Redesigning a minibinder against a DUF4254 domain-containing protein

The target was a DUF4254 domain-containing protein from Cytophagia.

Target sequence: MEITDVPENETDERILHTLELIRRWHNVLAMHQNAPEPSELAIAQYTDLITELTAKLAELIEARYGLTLELKPAKPKQTA

Starting binder: SREEEVMLAAARPMALLDAVEEFVTNPELREKVKEAGEKGEAVELEIMVMGRLFKVTVKQTLDGTLSIEVN

In silico complex, binder last:
């Protein structure tokens, strides 16, 4: 048995910590998006980090509550 | 200014995260969301980010999906 059950309070701490990290990277992303000369590479890198941490958040929510998390900021539209 | 509008628009992801934190830290909200979901309904939160009010919909479906949507 390789899977270790995490106590509920430790899982709650991990959830809150993951949220703090995602907030931090969103602030950094916003700074890059609002820069006078925005770097598309930097924006993509921080977007990828947020995506990875959001997937971790979803795993923790499922472990804690048995729920599948869906975050819907807005319906995406194709932009060309 | 457009820069201020862009910064305010970036607040939507923060409102989503604030709603997740409220769900995790507020057991009364978790019960309210569960009860609403049994009726096929959602709970609406009002969340302030950067001085702007966002309405965030929190819905728990019968199949166990927790859907959080900022409007």
């Amino acid at each position: 048995m390789e899977i270790t059950d995490v106590p509920e309070n430790e899982t709650d701490e991990r959830i809150l910590h993951t949220l703090e990290l995602i907030r931090r990277w969103h602030n950094v992303l916003a700074m890059h998006q609002n820069a006078p000369e925005p770097s598309e590479l930097a924006i993509a890198q921080y977007t990828d980090l947020i995506t990875e941490l959001t997937a971790k958040l979803a795993e923790l929510i499922e472990a804690r509550y048995g729920l599948t998390l869906e975050l819907k900021p807005a319906k995406p539209k194709q932009t060309a | 200014s457009r820069e201020e509008e862009v910064m305010l628009a970036a607040a939507r992801p923060m409102a989503l995260l604030d709603a997740v934190e409220e769900f995790v830290t507020n057991p009364e909200l978790r019960e309210k969301v569960k009860e609403a979901g049994e009726k096929g309904e959602a709970v609406e939160l009002e969340i302030m980010v950067m001085g702007r009010l966002f309405k965030v919909t929190v819905k728990q479906t019968l199949d166990g999906t927790l859907s959080i949507e900022v409007n």

Every structure and binding effect described here was predicted by computation, and none was measured.

The first design made two changes in the binder's first helix, V20→S and E21→S. V20 had rested against target L19 and L57, while E21 touched target L16 and L19 and formed a salt bridge with R23. The pair underperformed the starting binder in silico. S20 kept only target L19, and S21 just grazed L16 and L19. Serine was probably too short to preserve either the packing or the charge pairing.

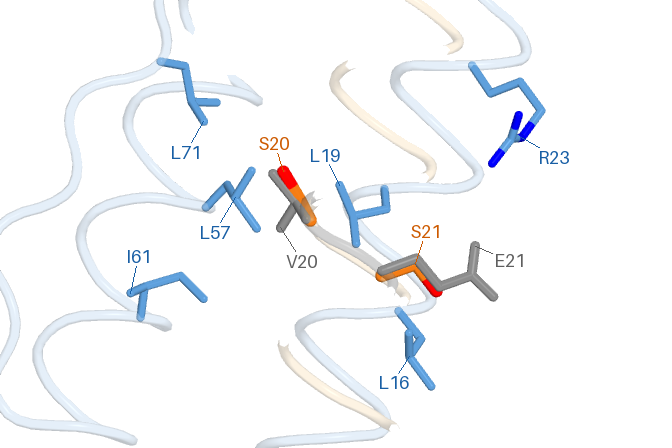
V20→S and E21→S near target L16, L19, R23 and L57, with old side chains gray, new ones orange and target residues blue. Each close-up shows one of several predicted models, with close polar atoms joined by dashes; a bond that most other predictions lack is treated as absent in the text.

Next came R2→K and M14→L, in the same helix. R2 had no lasting partner, and M14 lay against target R23, H26 and N27. These changes were predicted to be advantageous, and the design became the incumbent, the best so far and the base for further changes. K2 stayed free and L14 touched only target R23, so the contacts did not explain the gain.

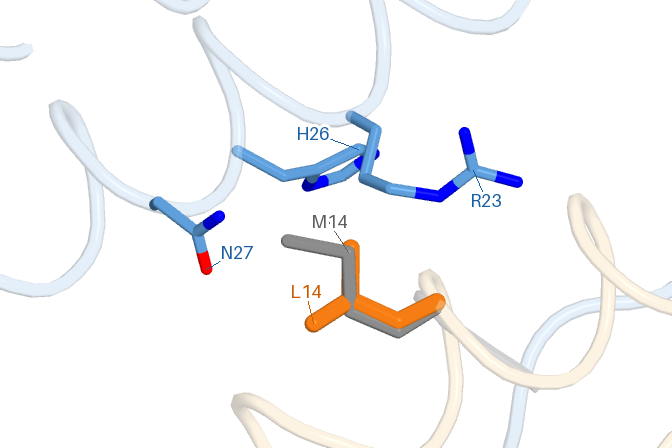
M14→L beside target R23, H26 and N27.

Further along that helix, L17→I was paired with F23→E. L17 had nestled among target L19, I22 and R23, and F23 against target Y65 and L67. The design underperformed badly in silico. No reliable bound arrangement emerged, though a charge facing a hydrophobic patch and a beta-branched residue in a helix were both plausible liabilities.

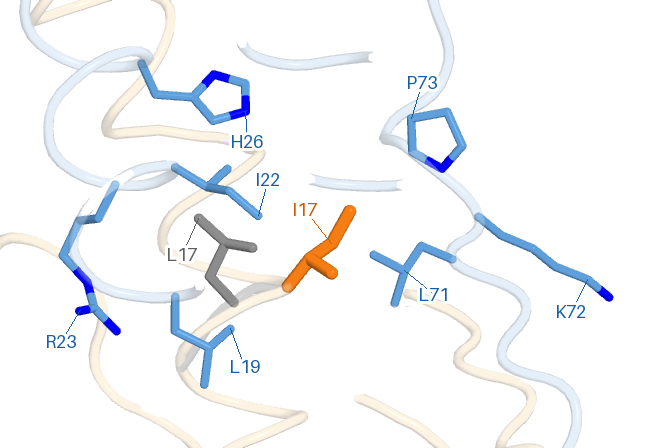
L17→I, overlaid on the incumbent's pose, near target L19, I22 and R23.

Another design combined L17→Y with R30→W. L17 had its contacts with target L19, I22 and R23, while R30, in the second helix, touched target Y65 near the like-charged R64. The combination was predicted to destabilize the complex. Y17 gave up target R23, reached L57 and L71, and hydrogen-bonded to T54. W30 kept target Y65, but binder F23 lost target L67. The larger rings may have disturbed the packing around them.

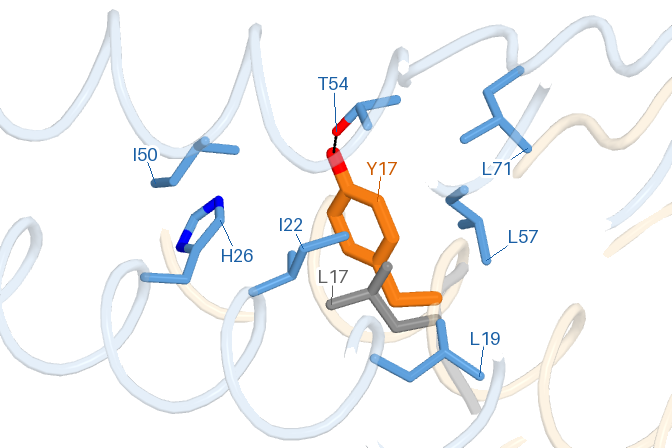
L17→Y among target L19, I22, T54, L57 and L71.

Then binder L16→K was tried with F54→L. The first-helix leucine had leaned on target K72, and F54, in the second strand, had no persistent target contact. This design outperformed the incumbent in silico and replaced it. K16 hydrogen-bonded to the backbone of target K72, while L54 stayed off the interface. Shedding a leucine at the rim may have helped, but neither change was tested alone.

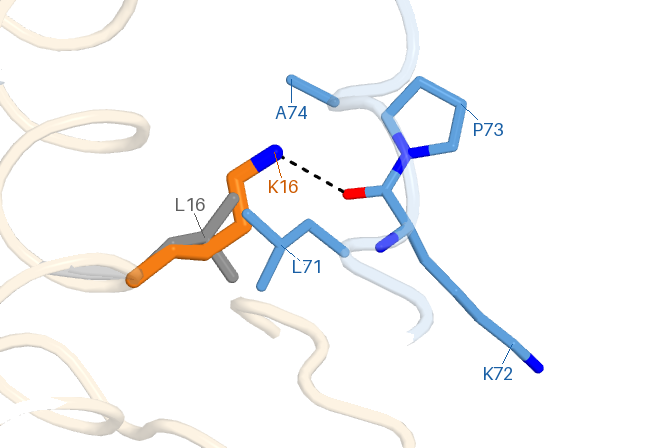
Binder L16→K beside target L71, K72, P73 and A74.

R12→K and T65→I altered two marginal contacts. R12, in the first helix, had brushed target A74, and T65, in the third strand, had skimmed target T68 and E70. The pair was predicted to be tolerated, without a clear gain, so the incumbent stayed. K12 settled against target A74, and I65 remained as loosely engaged as the threonine, suggesting that little depended on these differences.

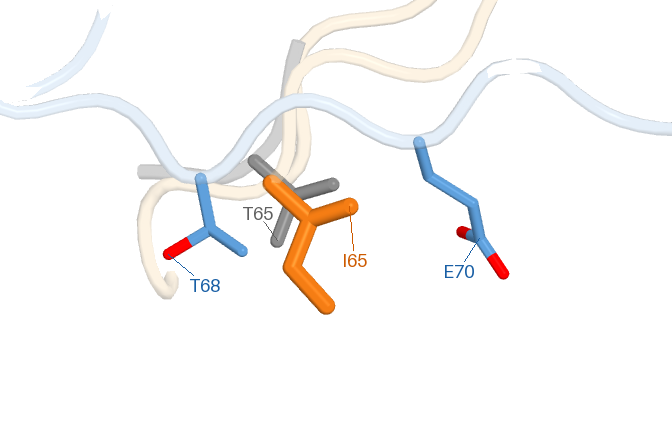
T65→I next to target T68 and E70.

In the third strand, T65→M came with L66→A. Beside the lightly engaged T65, L66 had fitted against target L67 and L69 and made backbone hydrogen bonds with T68 and E70. The changes were predicted to be damaging. M65 touched target T68, binder V24 gained a backbone hydrogen bond to target Y65, and A66 kept the strand pairing but lost target L69. The leucine's reach probably added something that backbone bonds could not supply.

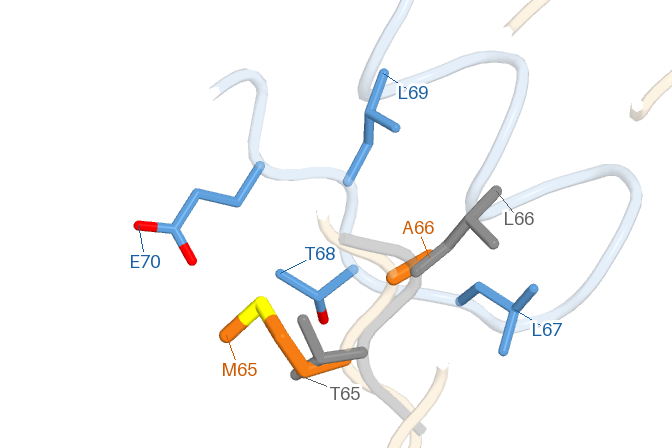
L66→A and T65→M along target L67, T68, L69 and E70.

L14→N and L17→Y replaced two leucines, the first touching target R23 and the second target L19, I22 and R23. A large loss of stability was predicted for the complex. N14 added target H26 and a hydrogen bond to N27, and Y17 again reached target T54, L57 and L71, while binder K16 lost its bond to target K72. The new hydrogen bonds may not have repaid the cost of stripping water from polar groups, and asparagine is also a poor helix former.

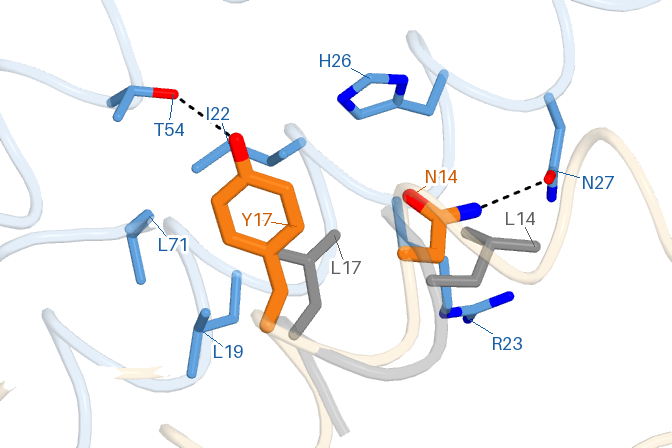
L17→Y and L14→N near target L19, I22, H26, N27 and T54.

V24→Y and L66→F introduced aromatic rings. V24, in the first helix, had met target I15, and L66 had met target L67 and L69. In silico, this design fell far below the incumbent. It could not be placed on the target with confidence, so crowding at either site was only a guess.

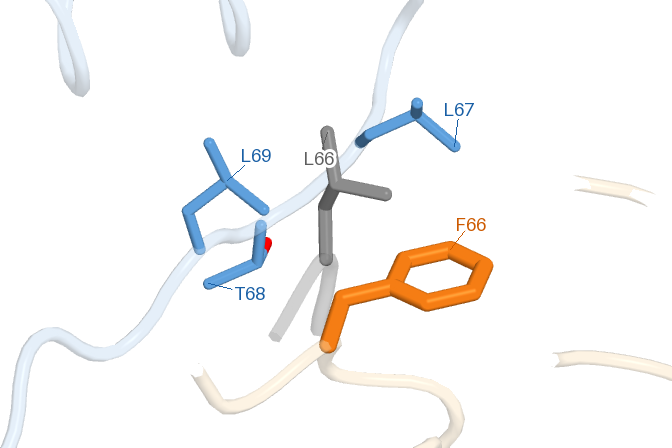
L66→F beside target L67, T68 and L69.

L14→A and T65→S trimmed the leucine on target R23 and the threonine near target T68 and E70. The result underperformed in silico. A14 no longer held any target residue, and S65 only grazed target T68. Lost packing at binder position 14 seemed the likelier cause, since the threonine had contributed little contact.

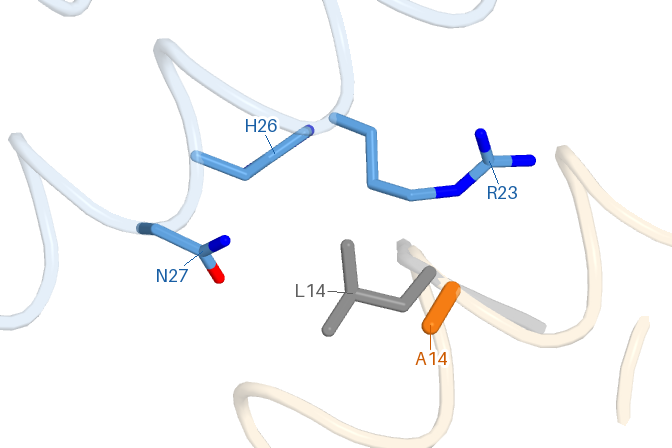
L14→A facing target R23, H26 and N27.

The next design carried L17→N and I68→E. L17 had sat among target L19, I22 and R23, while I68, in the third strand, touched target L71 and paired with the backbone of E70 and K72. Together they were predicted to destabilize the complex. N17 kept target L19 and I22 and bonded to the L19 backbone, but E68 lost its packing and pairing, and binder E69 left target K72. A charge in place of the isoleucine may have loosened that stretch of strand.

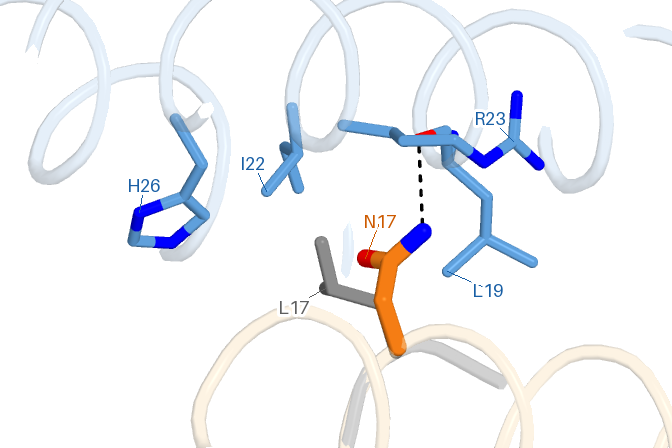
L17→N among target L19, I22, R23 and H26.

V20→I and F23→I put isoleucine where valine had touched target L19 and L57, and where phenylalanine had touched target Y65 and L67. The incumbent outperformed this design in silico. I20 kept both partners, but I23 had none, and binder L66 lost target L67. Beta-branching at binder position 23 may have suited the helix and its local packing poorly.

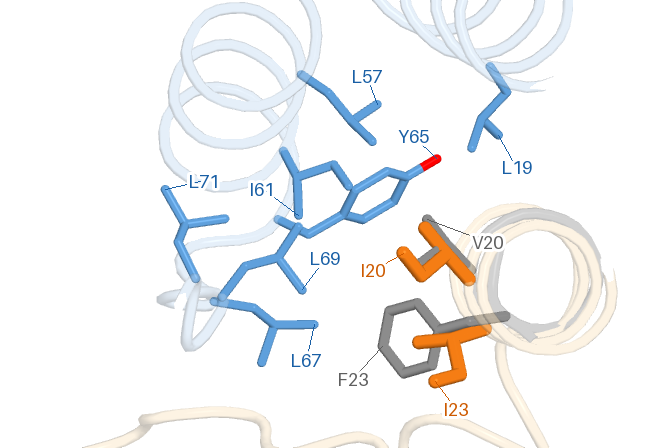
V20→I and F23→I near target L19, L57, Y65 and L67.

L14→A returned with V20→M, changing the residues that met target R23 and target L19 and L57, respectively. This was predicted to be severely damaging. A14 scarcely reached target R23, and M20 traded target L57 for I61 and L69. Binder L17 and E21 both lost target L19, and binder I68 lost its backbone bond to target E70. Since the earlier design with A14 had suffered less, the long methionine may have pushed the binder out of position.

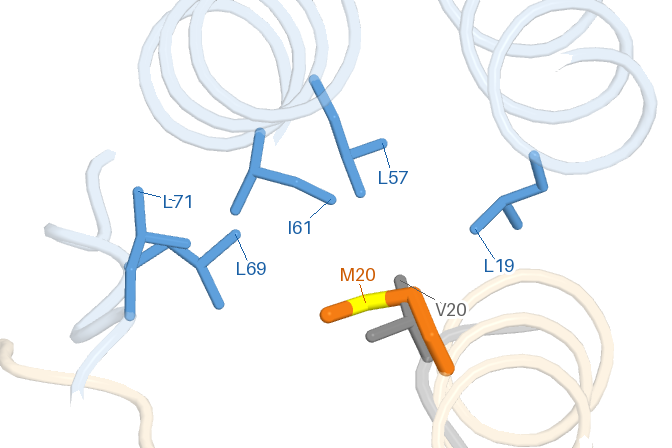
V20→M among target L19, L57, I61 and L69.

F23→V and R30→W changed two residues that shared target Y65, with F23 also touching target L67. The pair was predicted to destabilize the complex greatly. V23 lost both partners, W30 covered them instead, and binder V24 shifted from target I15 to Y65. A ring supplied from the second helix apparently could not make up for a small, beta-branched residue at position 23.

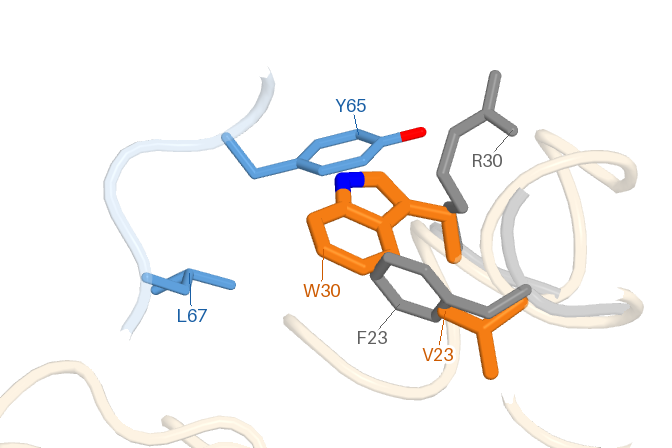
R30→W and F23→V beside target Y65 and L67.

L14→T and F23→D replaced the leucine against target R23 and the ring against target Y65 and L67. The design underperformed by a wide margin in silico. There was no trustworthy model of the complex, as had happened with glutamate at binder position 23. That hinted that this patch disfavored an acid, although neither acid was tried alone.

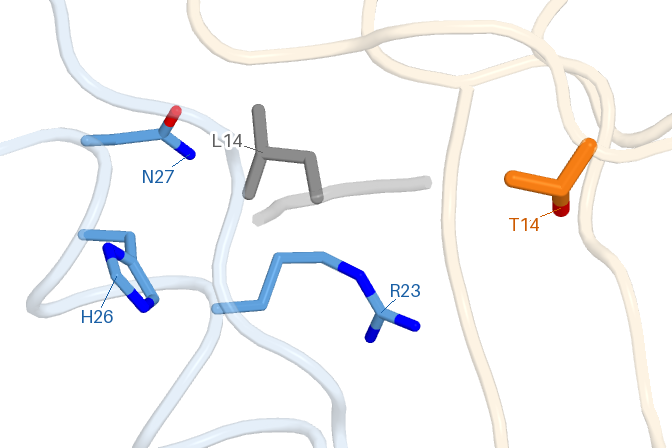
L14→T, overlaid on the incumbent's pose, near target R23, H26 and N27.

P13→A and K16→A placed two alanines in the first helix. P13 had rested on target H26, and K16 had bonded to the backbone of target K72. The changes were predicted to stabilize the complex, and both were carried into a new incumbent. A13 kept target H26, and A16 just brushed target P73, so the lysine's bond was dispensable here. Binder E3 now reached target N34, and binder V6 gained target A30 and Q33. Alanine favors helices while proline interrupts them, so a more regular helix may have seated this end better.

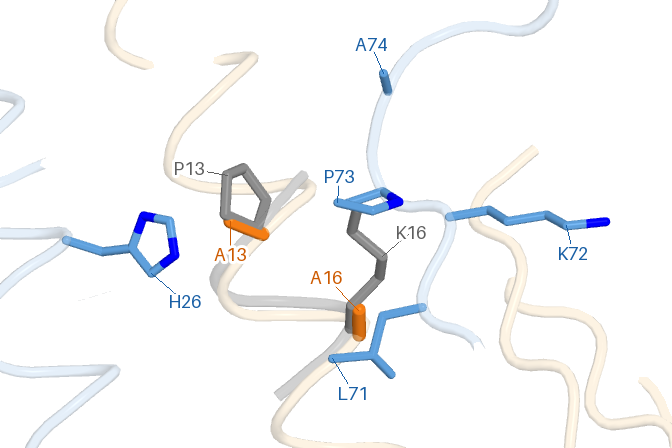
K16→A and P13→A near target H26, K72 and P73.

A13→G was then combined with E21→R. A13 had touched target H26, and E21 had lain on target L16 and L19 while pairing with R23. The predicted effect was damaging. G13 only skimmed target H26 and P73, and binder E3 lost target N34. R21 kept both leucines but lost the salt bridge. Glycine's flexibility and the reversed charge could each have contributed.

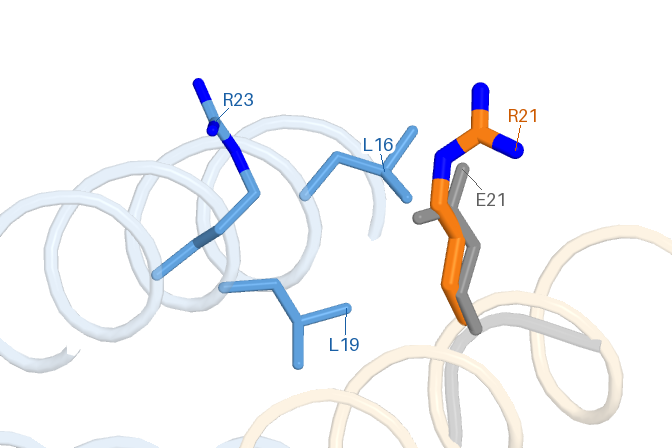
E21→R facing target L16, L19 and R23.

F23→L and T65→H changed the ring on target Y65 and L67 and the threonine, which now rested on target E70. They were predicted to be tolerated, roughly matching the incumbent, which was retained. H65 moved to target T68, and L23 made no lasting target contact. The ring's contacts therefore seemed not to be essential. Leucine may have served because it is uncharged and suits a helix better than valine or isoleucine.

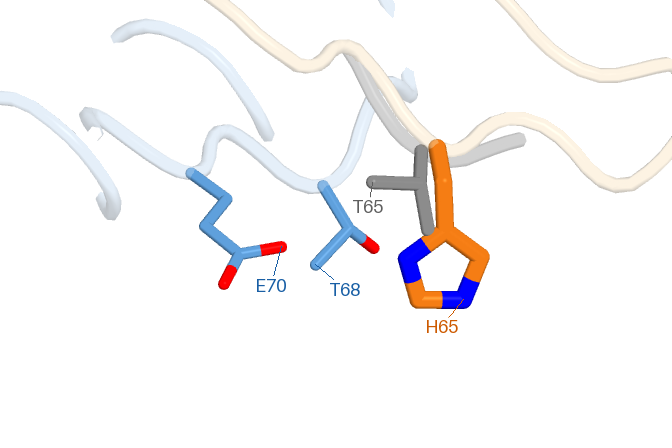
T65→H next to target T68 and E70.

The best design overall was thus the one that introduced the two alanines. It differed from the start by R2→K, P13→A, M14→L, L16→A and F54→L, far outperformed it in silico, and had a confidently predicted interface.

Final binder: SKEEEVMLAAARALAALDAVEEFVTNPELREKVKEAGEKGEAVELEIMVMGRLLKVTVKQTLDGTLSIEVN

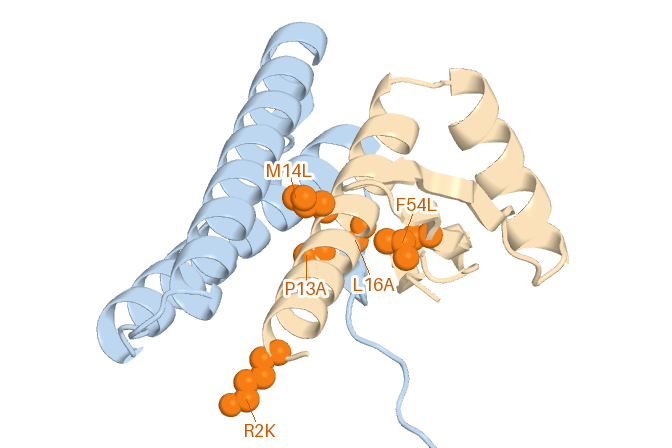
The final complex, with the target pale blue, the binder pale orange and side chains that differ from the start as orange spheres.

What, then, did this target want? The predictions favored a helix with moderately sized hydrophobic side chains: binder L14 on target R23, L17 on target L19 and I22, V20 on target L19 and L57, and V24 on target I15. Binder D18 and E21 supplied acids for target R23. Alongside, the binder's third strand paired with the backbone of target T68, E70 and K72, with binder L66 and I68 covering target L67, L69 and L71.

On the binder, the predictions also favored alanines at 13 and 16 together, accepted phenylalanine or leucine at 23, and left some freedom at 12 and 65. Because changes came in pairs, the warnings were less certain for any single position. They ran against acids or beta-branched residues at 23, small or polar residues at 14, bulkier or polar ones at 17 and 20, tryptophan at 30, resizing L66, a charge at 68, and giving up the acid at 21.